Computed single-residue variants of a minibinder against an actinomycete DNA ligase

The target is DNA ligase from an Actinomycetes bacterium; the sequence shown may be a single domain of it.

Target sequence: MTEDKPAHEGEQLFTGLTFVLTGTLVDMTRADATALIEALGGKVSGSVSKKTSYVVAGAEAGSKLEKARQLGVAILTEDQFKELAKK

Starting binder, 86 residues: PSEYELRVALFFEIIDLLEEEANRIINGAKSKEEFYKKHYAFKDFLDRVEDFFFRNVSPEVFLKMEERFFAIYLSLDEAKEEWKAQ

Predicted starting complex, target first:
Amino acid sequence: MTEDKPAHEGEQLFTGLTFVLTGTLVDMTRADATALIEALGGKVSGSVSKKTSYVVAGAEAGSKLEKARQLGVAILTEDQFKELAKK
Amino acid sequence: PSEYELRVALFFEIIDLLEEEANRIINGAKSKEEFYKKHYAFKDFLDRVEDFFFRNVSPEVFLKMEERFFAIYLSLDEAKEEWKAQ
Repeated sequence: MTEDKPAHEGEQLFTGLTFVLTGTLVDMTRADATALIEALGGKVSGSVSKKTSYVVAGAEAGSKLEKARQLGVAILTEDQFKELAKK
Repeated sequence: PSEYELRVALFFEIIDLLEEEANRIINGAKSKEEFYKKHYAFKDFLDRVEDFFFRNVSPEVFLKMEERFFAIYLSLDEAKEEWKAQ
């Protein structure tokens, strides 16, 4: 075990990260995605700002995806979000 | 007024109704579970309505609508944090 510090209490995979979900996800509901983000210590907001860490864009995404592009906020597909949540 | 102007007026009236519904969810929930279920379902609906409006008005007009949607999301998020702290 080359690194086995227990996760510090209060810090989780998504601590300090804010996500915006938009569009239709294929493998989970947006409620499921929200629950996962919150279980990992993250926050889910309804609107994109410069403080947003990631926009998770499903099918039929529109205005929030364009806002993310304008503000330079990182955009994840559903698959990329799932990969991020495994780490 | 033009068809476009009537569309914009209608969309703002719909936003007023969405604000009222958000307030009903925030003020009417009797449990954390009820609140979370309703507010997530409503946020999903808001996302779809916002995208429809985005595609059907000019960018300049949409910026004004975006401010209204932002306020609704903020009130729902603040209520969620209050329930979470309980």

The structures and binding effects reported here are computed, not measured, and however plausible they remain predictions.

**1.** The first variant carries p.Tyr73Ser, in helix 3 of the binder, and is a poorer predicted binder than the starting design. Tyr73 packs against Gly46 and Lys64 of the target and hydrogen-bonds to Lys64. With serine, the model does not settle on a reliable placement, so no replacement contacts can be described. Serine is small and has no ring, so the likely cost is the broad aromatic surface over Gly46 and Lys64. The starting design remains the best design so far.

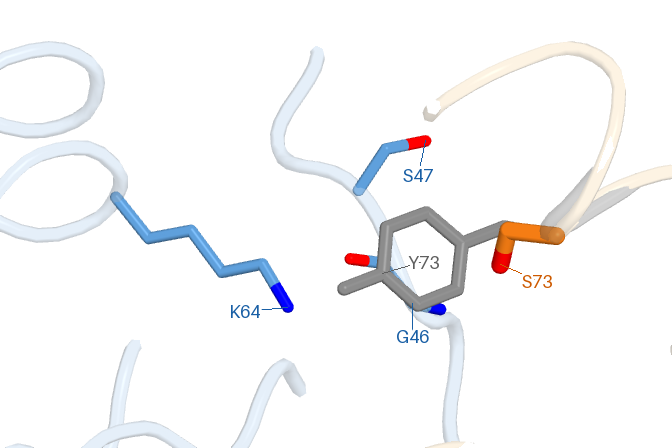
Close-up of p.Tyr73Ser, laid onto the earlier design's pose, with the old side chain in gray, the new one in orange and target residues Gly46, Ser47 and Lys64 in blue. Here and below, any dashes link polar atoms that lie close in one sampled model; only those that persist from model to model count as bonds in the text.

**2.** The next swap, p.Arg55Leu, falls near the end of binder helix 2. It is predicted to weaken binding. Arg55 makes only light contact with the target loop at Glu60, Ala61 and Gly62, and the leucine variant has no dependable pose to compare. Leucine carries no charge, so one plausible loss is the attraction between a positive side chain and the acidic Glu60. The starting design is kept.

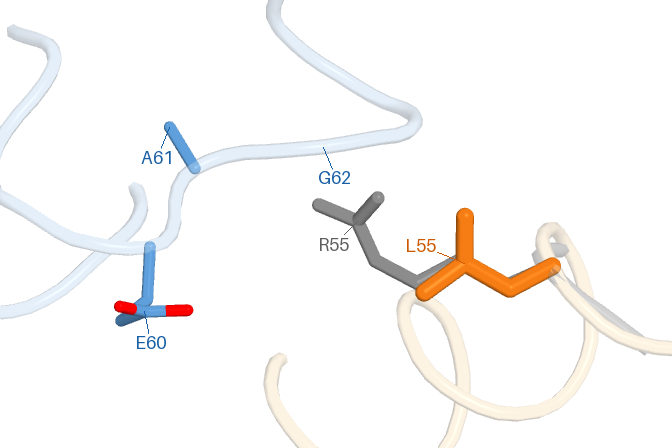
Close-up of p.Arg55Leu, laid onto the earlier design's pose, with target residues Glu60, Ala61 and Gly62.

**3.** In helix 3, p.Asp77Leu replaces an acidic side chain with a greasy one of similar size. The variant is a poorer predicted binder. Asp77 lies loosely against Val44, Ser45 and Gly46 of the target, and the position of the new leucine is not modelled with confidence. A side chain that cannot hydrogen-bond is probably a weak match for polar Ser45. The best design so far is still the starting one.

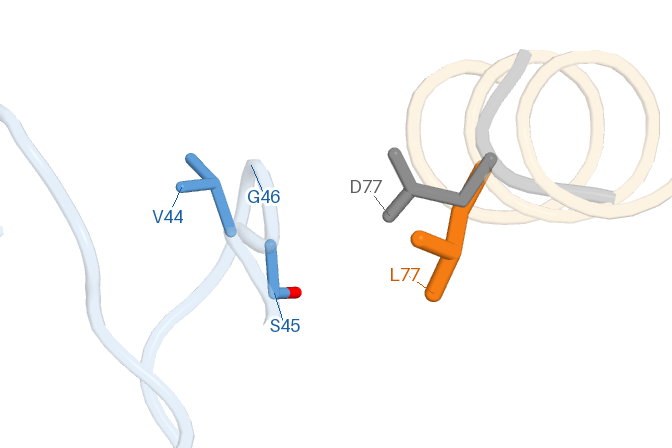
Close-up of p.Asp77Leu, laid onto the earlier design's pose, with target residues Val44, Ser45 and Gly46.

**4.** Here the swap is p.Glu66Arg, a reversal of charge in helix 3, and it is predicted to be damaging. Glu66 packs against Lys67 of the target and forms a salt bridge with it. Arginine would place a positive charge near that lysine, so repulsion in place of attraction is the likely problem, although the variant's own contacts cannot be read with any certainty. The swap is not carried forward.

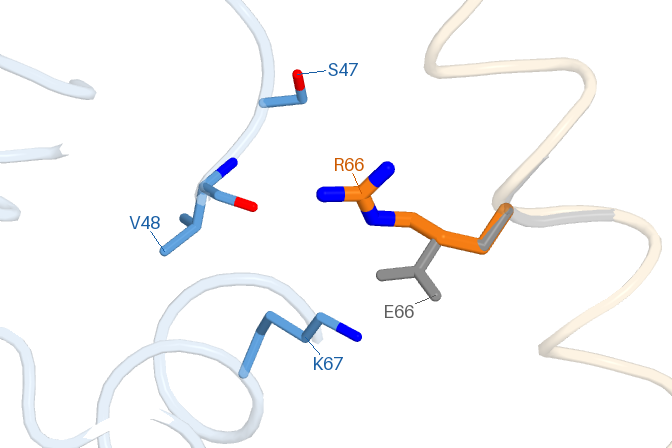
Close-up of p.Glu66Arg, laid onto the earlier design's pose, with target residues Ser47, Val48 and Lys67.

**5.** Variant 5 trims a long, charged side chain in helix 2 through p.Arg48Ala. It is a poorer predicted binder than the starting design. The contacts offer little explanation: Arg48 only grazes Thr24 of the target, and the alanine variant lacks a trustworthy pose. The loss of a positive charge may matter, but no modelled partner for that charge is seen. The starting design stands.

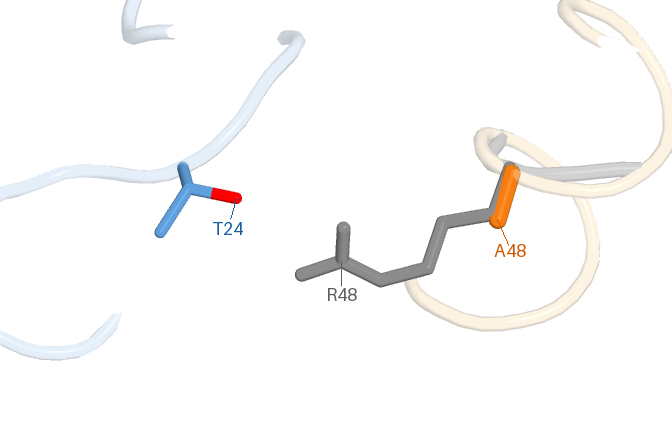
Close-up of p.Arg48Ala, laid onto the earlier design's pose, with target residue Thr24.

**6.** Position 77 is changed again, this time by p.Asp77Gly, which removes the side chain altogether. Binding is predicted to weaken. The light contacts of Asp77 with Val44, Ser45 and Gly46 have no clear successor, since the variant's interface is not confidently placed. As with leucine, the acidic group beside Ser45 is gone, which may be the shared cause. The starting design is retained.

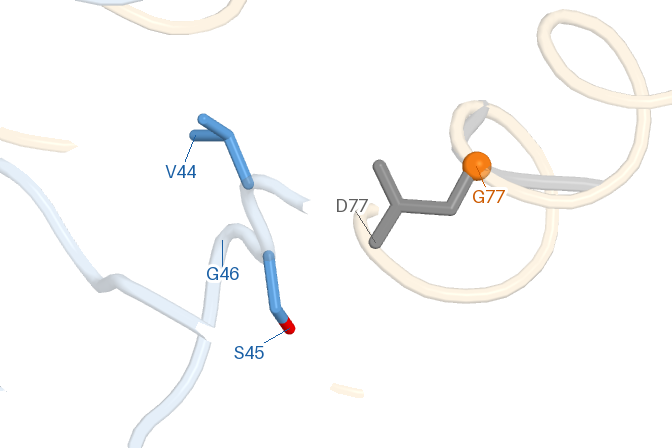
Close-up of p.Asp77Gly, laid onto the earlier design's pose, with target residues Val44, Ser45 and Gly46.

**7.** In helix 2, p.Lys43Met exchanges a positive side chain for a neutral, hydrophobic one. This variant is a far better predicted binder and becomes the best design so far. Lys43 lightly touches Arg30 and Val44 of the target; Met43 touches Arg30, Ser45 and Gly46, just as lightly. Elsewhere, the binder's Asp77 now packs on Ser45 and hydrogen-bonds to the backbone of Gly46. Relief of repulsion between Lys43 and Arg30 is a reasonable inference. Met43 is carried forward.

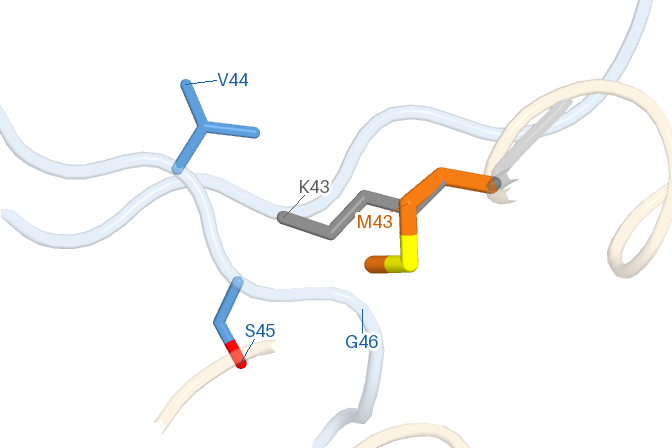
Close-up of p.Lys43Met, with target residues Val44, Ser45 and Gly46.

**8.** With Met43 in place, p.Asp47Glu lengthens an acidic side chain in helix 2 while keeping its charge. The result is a poorer predicted binder. Asp47 hydrogen-bonds to Thr22 and to the backbone of Gly23, and forms salt bridges with Arg30 and Lys64; Glu47 retains all of these. The losses are at neighboring binder residues: Asp44 gives up its salt bridge with Arg30, and Asp51 its hydrogen bond to the backbone of Gly62. The extra length may disturb a closely fitted group. The Met43 design remains the reference.

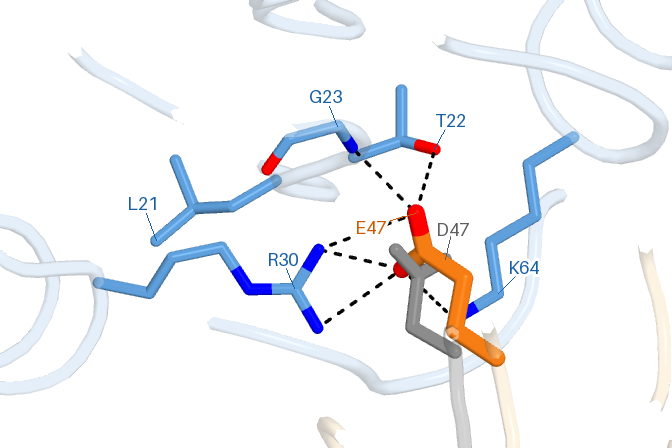
Close-up of p.Asp47Glu, with target residues Leu21, Thr22, Gly23, Arg30 and Lys64.

**9.** The swap p.Asp77Ala returns to helix 3, now in the Met43 background, and is predicted to be severely damaging. In this background Asp77 packs on Ser45, hydrogen-bonds to it, and hydrogen-bonds to the backbone of Gly46. Alanine can make neither hydrogen bond through its side chain, which probably accounts for much of the loss, though the variant is not reliably posed. The best design so far is unchanged.

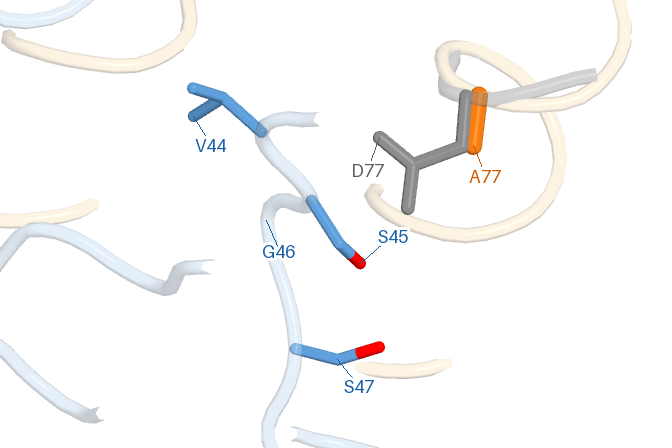
Close-up of p.Asp77Ala, laid onto the earlier design's pose, with target residues Val44, Ser45, Gly46 and Ser47.

**10.** At position 73 the change is p.Tyr73Arg, and it makes a far poorer predicted binder. Tyr73 packs on Gly46, Ser47 and Lys64 and hydrogen-bonds to Lys64, while no firm contacts can be assigned to the arginine. Arginine is long enough to reach the target, but it lacks the aromatic ring and would bring a positive charge toward Lys64. Either could contribute. Tyr73 is kept.

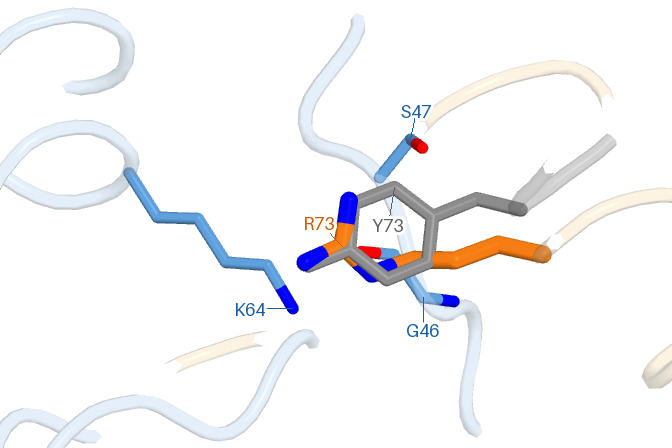
Close-up of p.Tyr73Arg, with target residues Gly46, Ser47 and Lys64.

**11.** A gentler change at position 77, p.Asp77Glu, preserves the acid and adds length. Even so, it is a poorer predicted binder. Glu77 keeps the packing on Ser45 and the hydrogen bonds to Ser45 and to the Gly46 backbone, and the binder's Tyr40 gains packing on Glu38 of the target. The listed contacts therefore do not explain the decline; a slightly worse fit of the longer side chain is only a possibility. Asp77 stays.

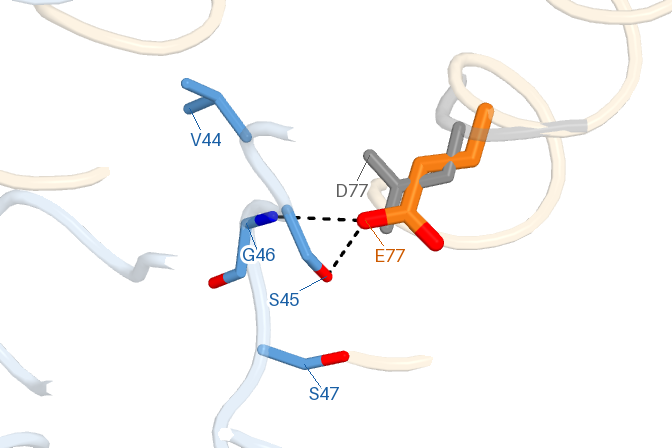
Close-up of p.Asp77Glu, with target residues Val44, Ser45, Gly46 and Ser47.

**12.** In p.Asp51Met, a hydrophobic side chain replaces an acidic one in helix 2, and predicted binding weakens greatly. Asp51 hydrogen-bonds to Ser63 and to the backbone of Gly62 and Ser63, besides packing on Gly62. Met51 packs on Gly23 instead, and the binder's Arg55 loses a hydrogen bond to the Ala61 backbone. Methionine's side chain is a poor hydrogen-bonding partner, which likely leaves this polar stretch of the target unsatisfied. The Met43 design is retained.

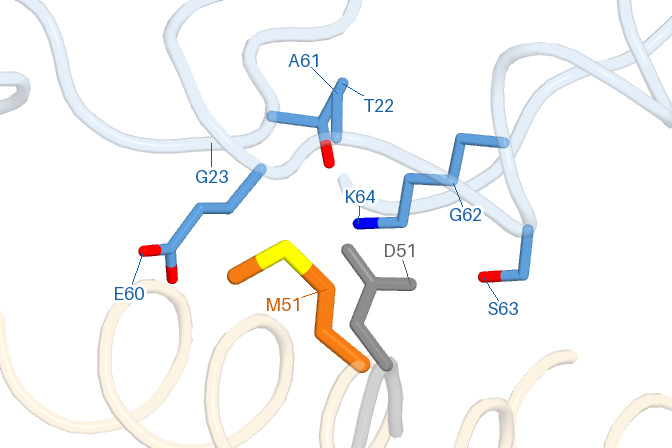
Close-up of p.Asp51Met, with target residues Thr22, Gly23, Glu60, Ala61, Gly62, Ser63 and Lys64.

**13.** Next comes p.Phe54His, also in helix 2, a far poorer predicted binder. Phe54 packs on Gly62 and Ser63. His54 keeps the contact with Ser63 and adds a hydrogen bond to Glu66, but packing on Gly62 disappears. The binder's Asp51 also stops packing there, and Arg55 loses hydrogen bonds to the backbone of Glu60 and Ala61. A smaller, more polar ring probably fills this site less well, and the new hydrogen bond does not make up for it. Phe54 remains.

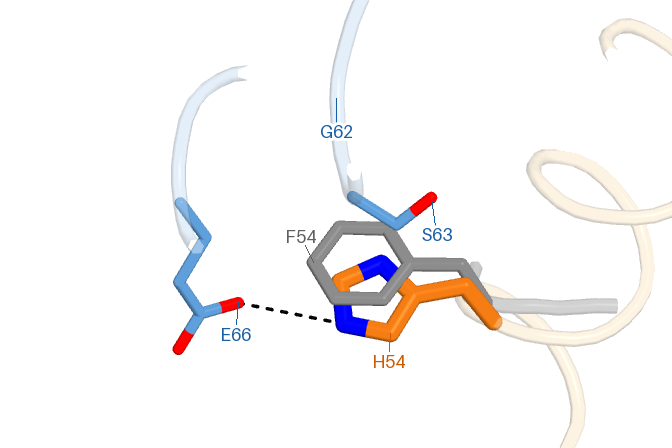
Close-up of p.Phe54His, with target residues Gly62, Ser63 and Glu66.

**14.** The swap p.Asp51Asn removes a negative charge but hardly alters the side chain's size. It is predicted to strengthen binding, and the variant becomes the best design so far. Asn51 keeps the hydrogen bonds to Ser63 and to the backbone of Gly62 and Ser63, and adds others to Thr22 and the Glu60 backbone; its packing moves from Gly62 to Ala61. The binder's Glu50 also gains packing on, and a hydrogen bond to, Ser63. A neutral polar group may sit more easily near acidic Glu60. Asn51 joins Met43 in the design carried forward.

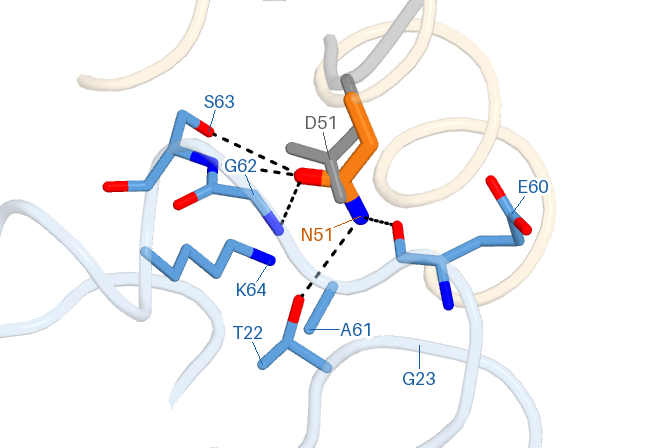
Close-up of p.Asp51Asn, with target residues Thr22, Gly23, Glu60, Ala61, Gly62, Ser63 and Lys64.

**15.** Variant 15 carries p.Phe42Leu in helix 2, and its predicted binding is essentially unchanged. Neither Phe42 nor Leu42 makes a steady contact with the target, which fits a neutral result. The swap is tolerated but not adopted.

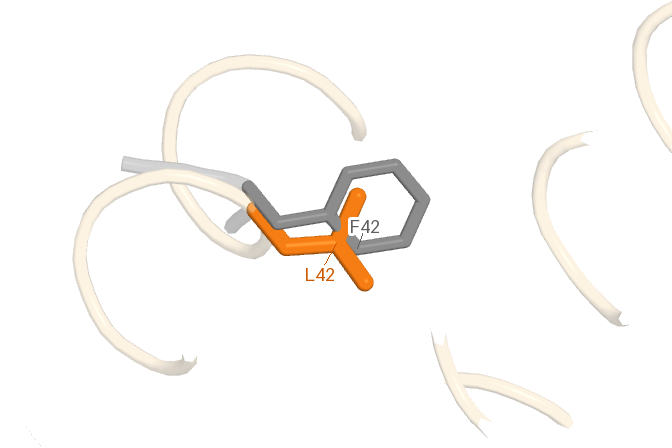
Close-up of p.Phe42Leu, where no target residue is close enough to be drawn.

**16.** Toward the end of helix 3, p.Lys80Tyr trades a charged side chain for an aromatic one, and the result is a better predicted binder. Lys80 forms a salt bridge with Glu38 of the target; Tyr80 both packs on Glu38 and hydrogen-bonds to it. The binder's Lys84 takes up a salt bridge with Glu38, Glu66 pairs with Lys67, and Met43 packs on Arg30. There are losses too: Tyr40's hydrogen bond to Glu38, and Asp47's packing on and salt bridge with Arg30. Tyrosine's mix of ring and hydroxyl plausibly suits Glu38 while Lys84 supplies the charge. With Tyr80 added to Met43 and Asn51, this is the best design so far.

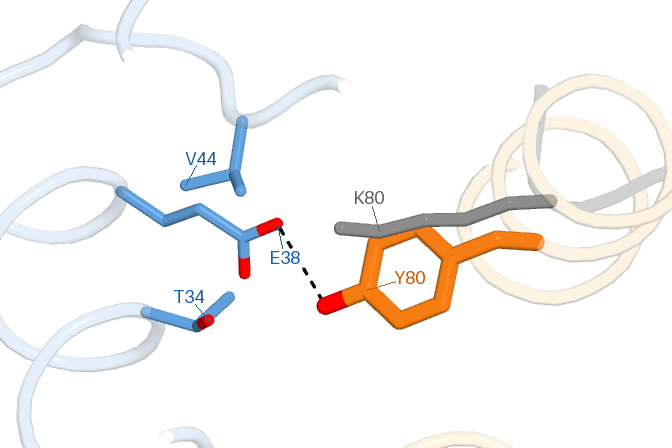
Close-up of p.Lys80Tyr, with target residues Thr34, Glu38 and Val44.

**17.** In helix 2, p.Tyr40Ile is predicted to be tolerated, with binding about the same. Tyr40 packs on Ala31 and Thr34; Ile40 does likewise and also packs on Arg30, while the binder's Asn51 gains a hydrogen bond to Thr22. Hydrophobic bulk appears to be enough here, with no clear need for an aromatic ring. Tyr40 is kept.

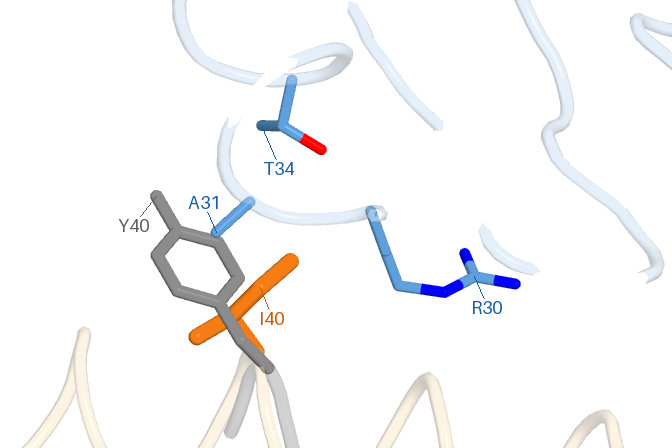
Close-up of p.Tyr40Ile, with target residues Arg30, Ala31 and Thr34.

**18.** The swap p.Asp47Thr takes the acid out of position 47 and is a far poorer predicted binder. Asp47 packs on Thr22, hydrogen-bonds to it and to the Gly23 backbone, and forms a salt bridge with Lys64. Thr47 has only a hydrogen bond to Lys64. The binder's Glu50 loses its salt bridge with Lys64, and Arg55 its hydrogen bonds to the backbone of Glu60 and Ala61. Loss of the negative charge facing Lys64 is a likely contributor. Asp47 stays.

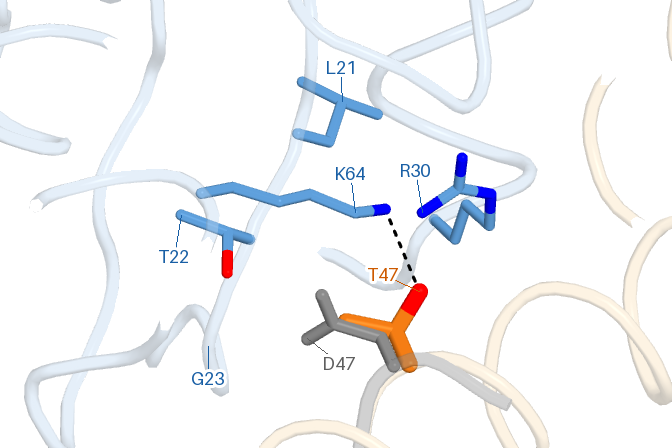
Close-up of p.Asp47Thr, with target residues Leu21, Thr22, Gly23, Arg30 and Lys64.

**19.** Finally, p.Arg48Lys exchanges one positive side chain for another in helix 2, and predicted binding is about the same. Both residues only brush Thr24. Keeping the charge may be why this swap is tolerated, though the contacts are too slight to settle the point. Arg48 is retained.

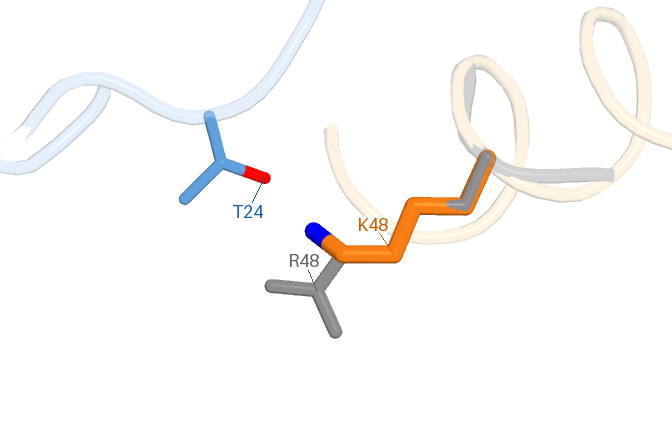
Close-up of p.Arg48Lys, with target residue Thr24.

The overall best is the design from variant 16, which combines p.Lys43Met, p.Asp51Asn and p.Lys80Tyr and is a far better predicted binder than the starting design.

Final binder sequence: PSEYELRVALFFEIIDLLEEEANRIINGAKSKEEFYKKHYAFMDFLDRVENFFFRNVSPEVFLKMEERFFAIYLSLDEAYEEWKAQ

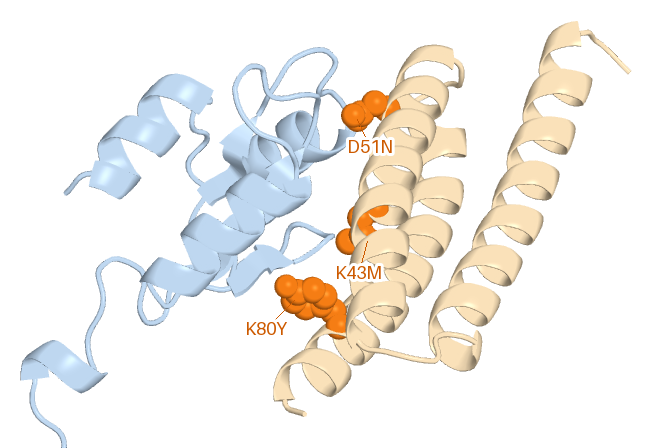
The whole final complex, with the target in pale blue, the binder in pale orange, and the side chains that differ from the start shown as orange spheres.

Taken together, the predictions favor a binder that answers this target's mixture of basic side chains and polar loops. Position 47 calls for aspartate, set against Thr22, Gly23 and Lys64: both the longer acid and the uncharged threonine are predicted to be worse. Position 77 likewise favors aspartate beside Ser45 and Gly46, since leucine, glycine, alanine and glutamate all fall short. At position 51 a compact, neutral, hydrogen-bonding side chain is preferred; asparagine improves on aspartate, whereas methionine is strongly disfavored.

Aromatic side chains are favored at 73, against Gly46, Ser47 and Lys64, and at 54, against Gly62 and Ser63. Tyrosine at 80 suits Glu38, with Lys84 close by to pair with the same residue. Position 40 appears to need only hydrophobic bulk. Near Arg30, methionine at 43 is preferred to lysine, while an acid at 66 suits Lys67. Arg55 is better kept than replaced by leucine, and position 48 seems to accept either basic residue but not alanine, for reasons the contacts leave open.

The predictions advise against placing positive charge near Arg30, Lys64 or Lys67, greasy side chains where the target's loops offer hydrogen bonds, and longer acids at 47 or 77. Asp44, Glu50, Phe62, Phe70 and Lys84 also touch the target in the final model, but no swap tests them, so their importance remains an inference.